Student: The target is mannose-1-phosphate guanylyltransferase RfbM: MKPVVKQAAGLEARPVERGEKAFIQVLIGPEDGAPHFILRKFTLLPGGRIPKHKHPTIEHEQYVLSGRMKVLLGDEVREVQAGQTVFIPPETPHAYVNEGEEPVEFLCIIPKTSAYATEWLE

The starting binder is: RPLSREEEERMRAFLQRAAYYLYLAEEAARRGDREAFEAYYAQYERYWEEYLANGGPPYPKYSV

Predicted complex (target, then binder):
Amino acid sequence: MKPVVKQAAGLEARPVERGEKAFIQVLIGPEDGAPHFILRKFTLLPGGRIPKHKHPTIEHEQYVLSGRMKVLLGDEVREVQAGQTVFIPPETPHAYVNEGEEPVEFLCIIPKTSAYATEWLE
Amino acid sequence: RPLSREEEERMRAFLQRAAYYLYLAEEAARRGDREAFEAYYAQYERYWEEYLANGGPPYPKYSV
């Protein structure tokens, strides 16, 4: 494996599955030879949302880079903003909505695993 | 069937155009230009649909 430096701007953003105005970029992952983790960046444009879902076996570690949004975490809705971090355990329902006028960006780490799965709850 | 080299290049060209308009939409949102945001986002959606129609996969493997 060789070290790599990449510029996130211009990396292909793809729509989030079942999302609206929600986008994901894989920043560092299997294509770079990363063996354990996948680093992703999410962007929610104004009105963007990711529907309620959970993962049976993976967790998320997230860092909000810019903006503010509402996040469902289990059965509670929390507002998060730039500079805050979020930990989402396996089997925890979560959803995201940007009700504001500005883009929201956050980093998200997941483990690299063959057990990756998503259960959509809405 | 796998895409030919020419077909793959066409598919990627649509993806690049979609990415360009998505960038413009995001910049318009950052400056508060709602009218420009809506116009650029509509163009993003148009080129994204062309990308899909030309064999583009819709999501990365680890999409949520």

All structures and binding effects here are predictions, not experimental findings.

What affinity change is expected from editing binder Ala19 to Ser and Phe37 to Tyr?

Tutor: An increase, so this becomes the parent, the design we build on. Ala19 had no steady contact, whereas serine touches target Glu12 and hydrogen-bonds to the Ala13 backbone. Tyr37 keeps target Leu45 but loses Lys21 and Pro46. The new bond may help, though neither edit is tested alone.

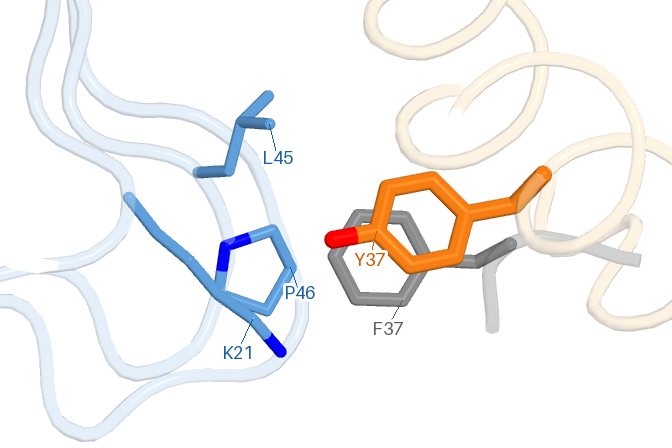
Phe37 to Tyr, with the old side chain gray, the new one orange, and target Lys21, Leu45 and Pro46 blue. Dashes in these pictures mark polar contacts in a single prediction; the text counts only contacts that most of the models share.

Student: Would Glu26 to Asn, Ser63 to Val and Val64 to Thr be preferred over the parent?

Tutor: No, predicted binding is similar, so the parent stays. Asn26 replaces a like-charge pairing with target Glu105 by a hydrogen bond. Thr64 leaves target His53, His55 and Trp120, while Val63 picks up His55 and Ile58. Gains and losses may cancel.

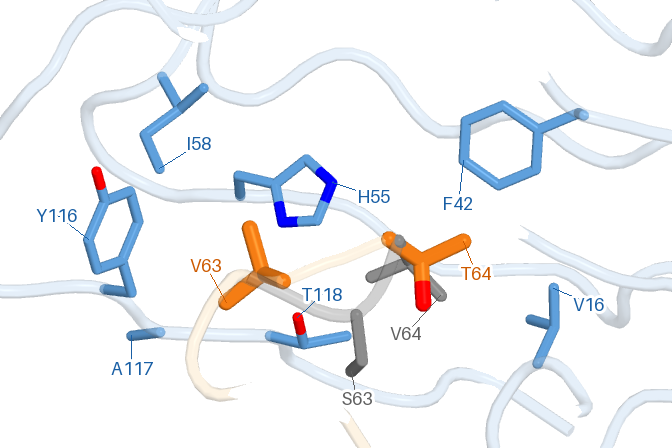
Val64 to Thr and Ser63 to Val, near target Val16, His55 and Tyr116.

Student: Does it bind better with Leu15 to Asn, Tyr41 to Pro and Trp48 to Tyr?

Tutor: No, it is predicted to be far worse, with no reliable placement on the target. The old side chains covered target Glu12, Arg14, Pro15, Phe23 and Leu45. Proline may also disrupt the binder's second helix.

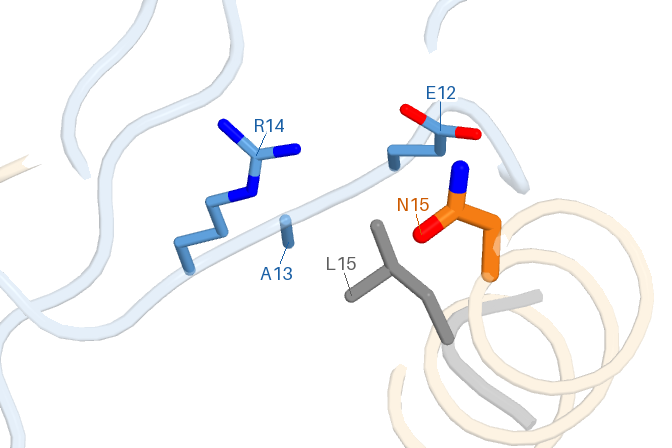
Leu15 to Asn, overlaid on the parent's pose, beside target Glu12, Ala13 and Arg14.

Student: Is binding enhanced by Leu22 to Val and Tyr44 to Phe?

Tutor: Yes, in the prediction, and both edits carry forward. Both positions still touch target Phe23, and Phe44 adds Pro15. Shedding a hydroxyl plausibly suits this nonpolar patch.

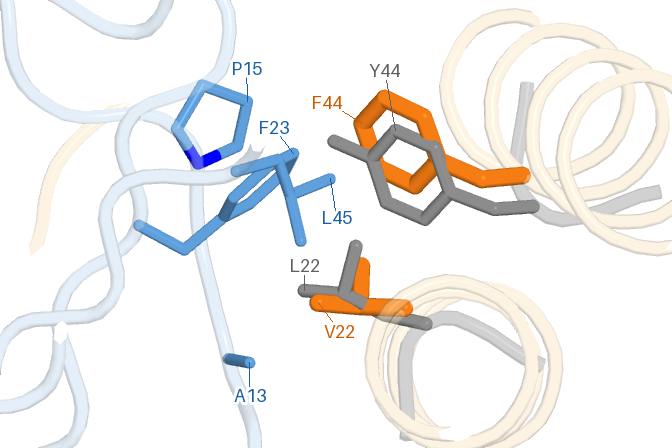
Tyr44 to Phe and Leu22 to Val, near target Pro15 and Phe23.

Student: How should affinity change with Glu26 to Pro and Tyr41 to Arg?

Tutor: A large decrease is predicted. Arg41 loses target Phe23 and brings positive charge near Lys21. Pro26 gives up target Thr43 and Glu105, and may strain the binder's first helix.

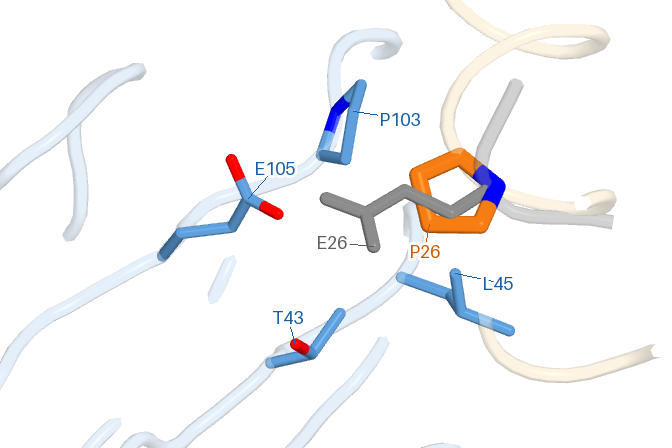
Glu26 to Pro, near target Thr43, Leu45, Pro103 and Glu105.

Student: Would Ser19 to Tyr, Trp48 to Ile and Val64 to Asn beat the parent?

Tutor: No, the parent is predicted to bind far better. The binder sits differently: Tyr19 meets target Lys21 instead of Glu12 and Ala13, while Ile48 and Asn64 find no lasting partners. Tyrosine may be too large for serine's place.

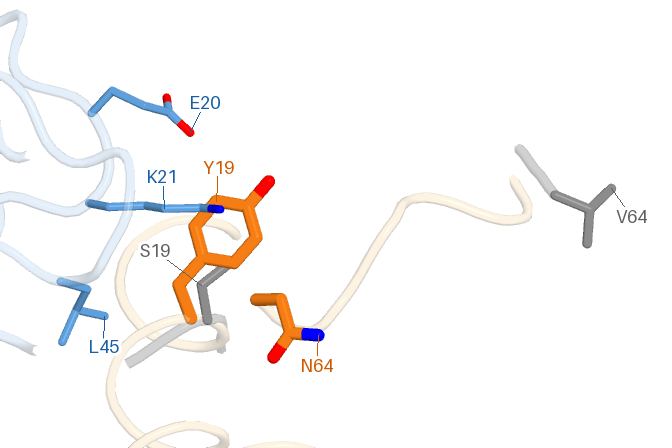
Val64 to Asn and Ser19 to Tyr, with the parent overlaid on the new pose and target Glu20, Lys21 and Leu45 drawn.

Student: Does it bind better with Arg12 to Tyr and Val64 to Gln?

Tutor: No, computed binding is about the same. Binder position 12 loses its salt bridge to target Glu12. Gln64 trades the target's His53, His55 and Trp120 region for Val16 and a hydrogen bond to the Glu17 backbone, perhaps compensating.

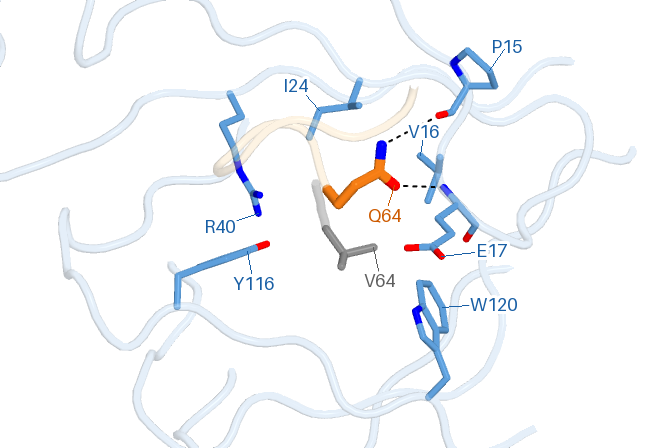
Val64 to Gln, near target Val16, Glu17 and Trp120.

Student: Do Glu26 to Met and Tyr62 to Phe enhance binding?

Tutor: No, it is essentially unaltered in the model. Met26 keeps the same neighbors without the charge beside target Glu105. Phe62 loses a hydrogen bond to the target's Thr113 backbone but still rests against Ile38, Ile110 and Tyr116, suggesting the hydroxyl is dispensable.

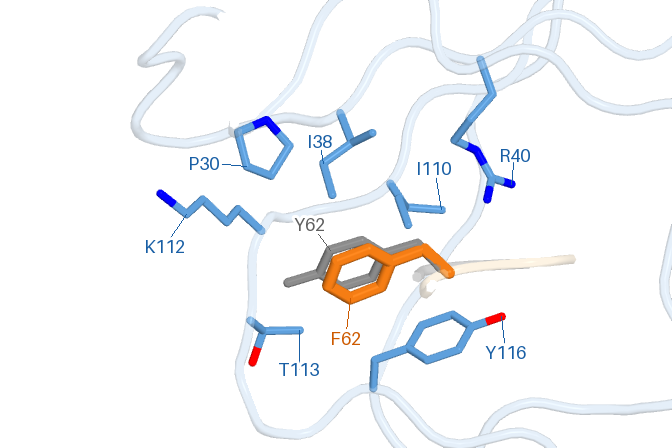
Tyr62 to Phe, near target Ile38, Ile110, Thr113 and Tyr116.

Student: What is expected from Leu15 to Phe, Phe44 to Tyr and Val64 to Thr?

Tutor: Lower predicted affinity. Phe15 keeps leucine's partners, but Tyr44 loses target Pro15. Thr64 hydrogen-bonds to target Tyr116 and Thr118 while leaving His53, His55 and Arg40. The lost contacts may outweigh the new bonds.

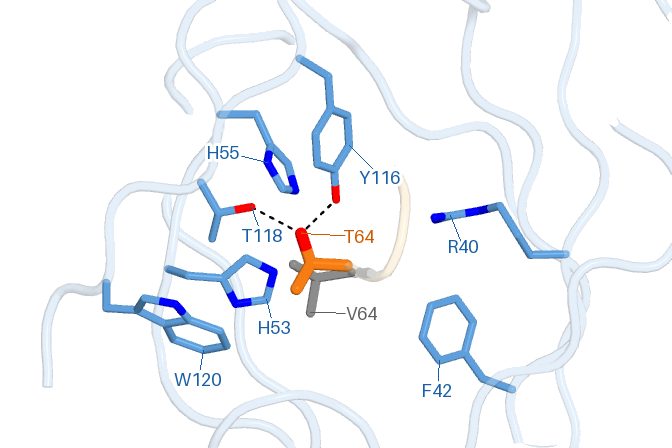
Val64 to Thr, near target His53, His55, Tyr116 and Thr118.

Student: Would Ser19 to Asp with Glu26 to Ala be preferred?

Tutor: No, the parent's modelled binding is better. Asp19 retains serine's contacts but puts an acid beside target Glu12, possibly a cost. Ala26 keeps only target Pro103, and binder Tyr23 loses target Ala9.

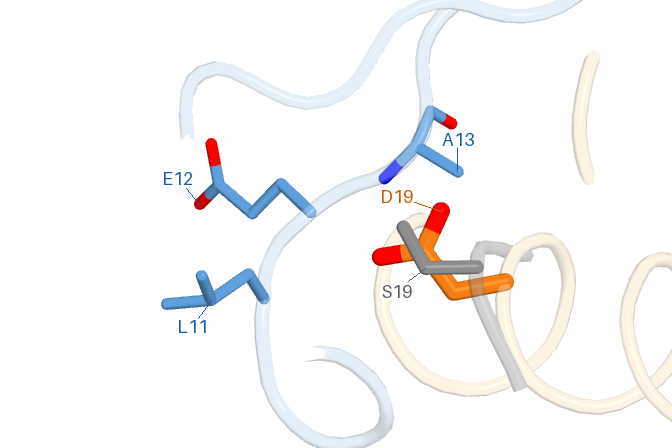
Ser19 to Asp, beside target Leu11, Glu12 and Ala13.

Student: Does it bind better with Phe44 to Asp and Val64 to Ile?

Tutor: No, the prediction is far worse, and no trustworthy bound arrangement emerges. Isoleucine is a modest change, so the likelier cause is a charge replacing the ring against target Pro15 and Phe23.

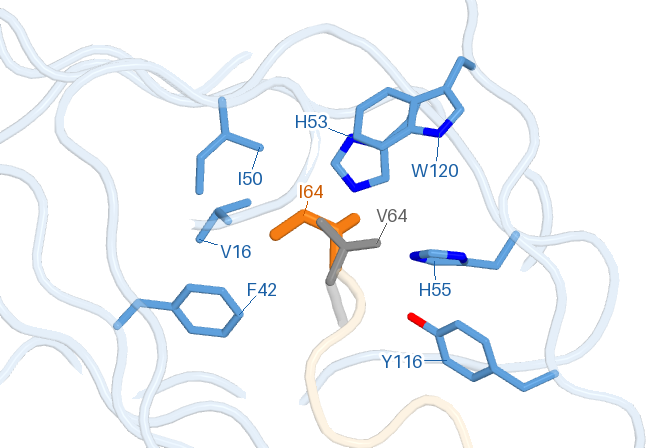
Val64 to Ile, with target His53, His55 and Trp120.

Student: Is binding enhanced by Val22 to Trp and Val64 to Tyr?

Tutor: No, it is predicted to fall sharply. Trp22 reaches target Ala13 and Thr43, and binder Tyr23 gains hydrogen bonds, but binder Ser19 loses its bond and Arg12 its salt bridge. Tyr64 leaves target His53, His55 and Trp120. The added bulk may displace useful contacts.

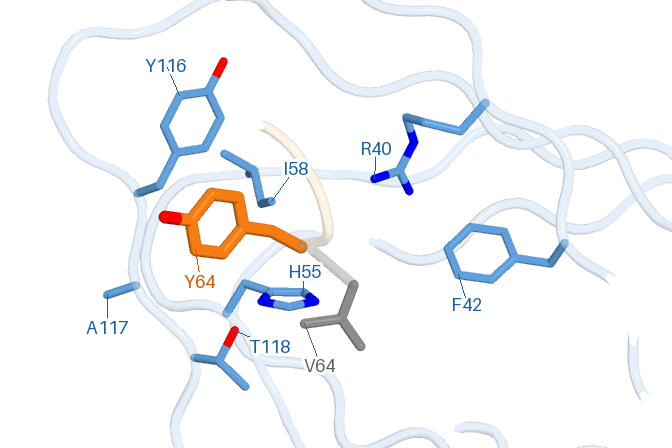
Val64 to Tyr, near target Arg40, His55 and Tyr116.

Student: What affinity change is expected for Tyr23 to Gln and Tyr62 to Phe?

Tutor: None to speak of. Gln23 only grazes target Ala9, where tyrosine packed, and Phe62 again preserves the ring's packing without the bond to target Thr113. Neither loss seems important.

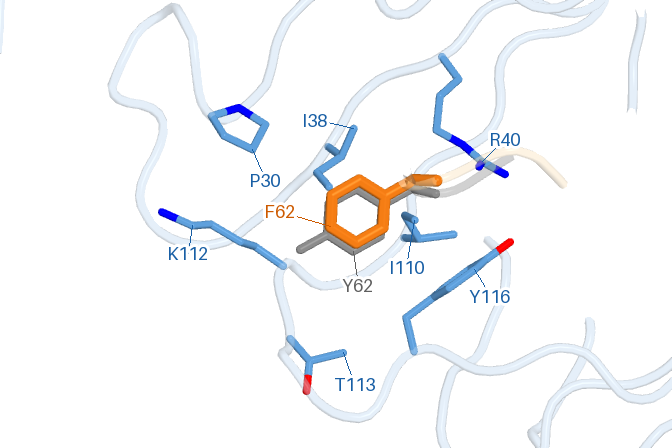
Tyr62 to Phe, among target Pro30, Ile38, Thr113 and Tyr116.

Student: Would Val22 to Tyr, Tyr23 to Phe and Tyr62 to Glu be favored?

Tutor: No, predicted binding is far weaker. Glu62 loses target Ile38 and Thr113, and Phe23 only brushes Ala9. Tyr22 hydrogen-bonds to target Thr43, but the binder's Ser19 bond and Arg12 salt bridge vanish, as with tryptophan, which suggests crowding.

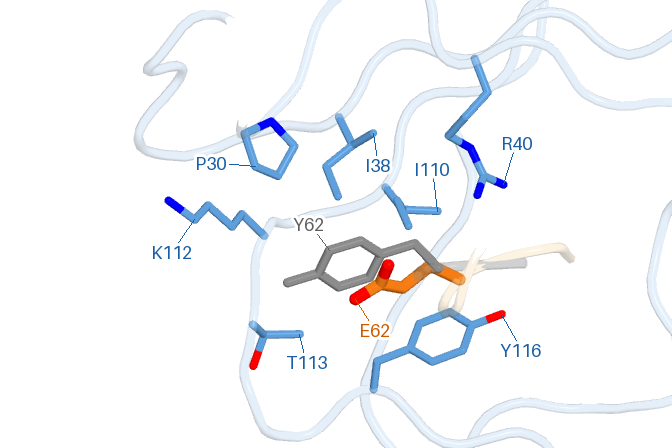
Tyr62 to Glu, near target Ile38, Arg40 and Ile110.

Student: Does it bind better with Leu15 to Tyr and Arg34 to Lys?

Tutor: No, worse in the model. Tyr15 keeps target Glu12 and Arg14, and Lys34 forms a salt bridge with target Glu101, which arginine hardly reached. Binder Arg12 loses its own bridge, though hydrogen bonds appear elsewhere. These contacts don't clearly explain the decline.

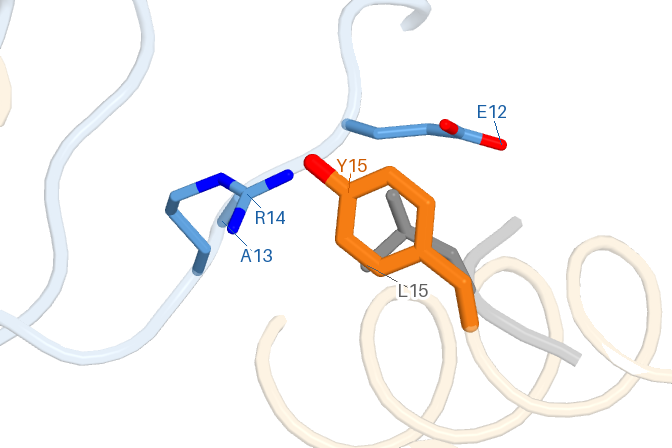
Leu15 to Tyr, beside target Glu12, Ala13 and Arg14.

Student: Do Val22 to Leu, Ala29 to Tyr and Ser63 to Asp enhance binding?

Tutor: No, computed binding is greatly diminished. Leu22 and Tyr29 gain no partners for their size, and binder Tyr37 loses target Pro46. Asp63 puts negative charge beside target Glu17, serine's hydrogen-bond partner, so repulsion may contribute.

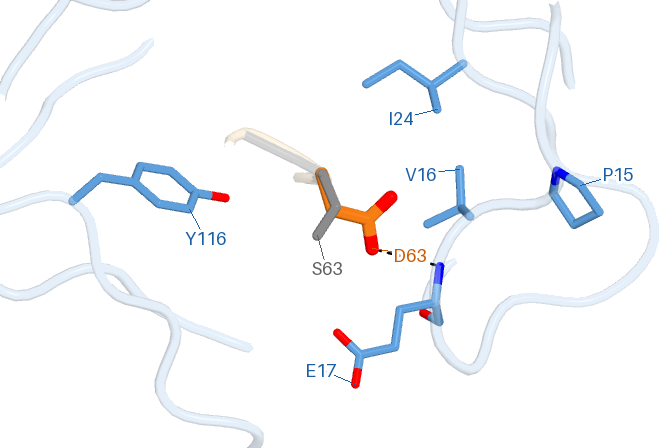
Ser63 to Asp, near target Glu17 and Tyr116.

Student: What is expected from Glu26 to Ala, Pro60 to Ser and Val64 to Gln?

Tutor: Higher predicted affinity, making this the new parent. Ala26 removes the acid near target Glu105, while Ser60 largely gives up proline's packing against target Arg14 and Ile24. Gln64 leaves target His53, His55 and Trp120 but hydrogen-bonds to Thr118's backbone and side chain. Those bonds may help, yet Ala26 and Gln64 each appeared in rounds without a gain, so credit belongs to the combination.

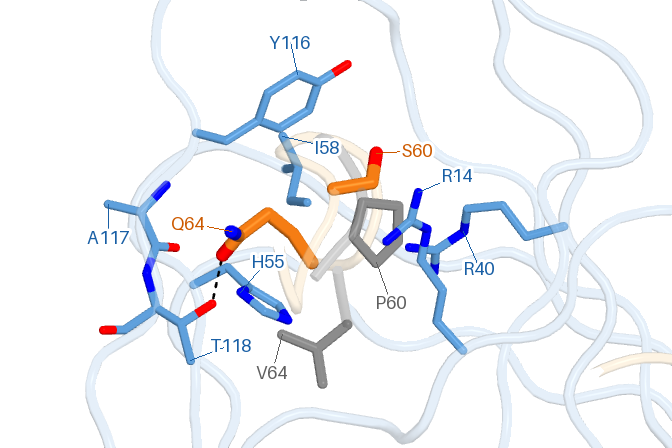
Val64 to Gln and Pro60 to Ser, near target Arg14, Tyr116 and Thr118.

Student: Which design is best overall?

Tutor: This one, predicted to bind far better than the start. It carries Ser19, Val22, Ala26, Tyr37, Phe44, Ser60 and Gln64: RPLSREEEERMRAFLQRASYYVYLAAEAARRGDREAYEAYYAQFERYWEEYLANGGPPYSKYSQ

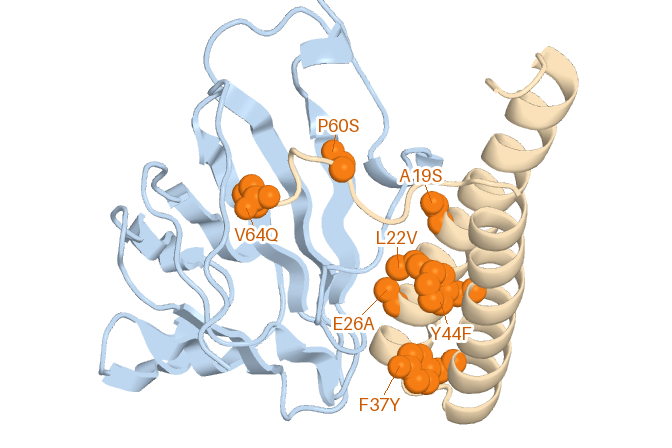
The final complex, with the target pale blue, the binder pale orange and side chains changed from the start as orange spheres.

Student: What does this target want from a binder?

Tutor: The predictions favor nonpolar cover over target Pro15, Phe23, Leu45 and Pro46, supplied by binder Val22, Tyr37, Tyr41, Phe44 and Trp48. Along the binder's first helix, they favor leucine at 15 and a small, neutral hydrogen-bonding residue at 19, with alanine sufficient at 26. In the tail, they favor an aromatic ring at 62 against target Ile38 and Tyr116, backbone bonds to target Arg40 and, alongside Ala26 and Ser60, glutamine at 64 reaching target Thr118.

Designs fare worse with prolines within the helices, large rings at binder positions 15, 19, 22 or 29, arginine at 41, or acids at 19, 44, 62 or 63. Because the edits come in groups, each of these preferences is an inference.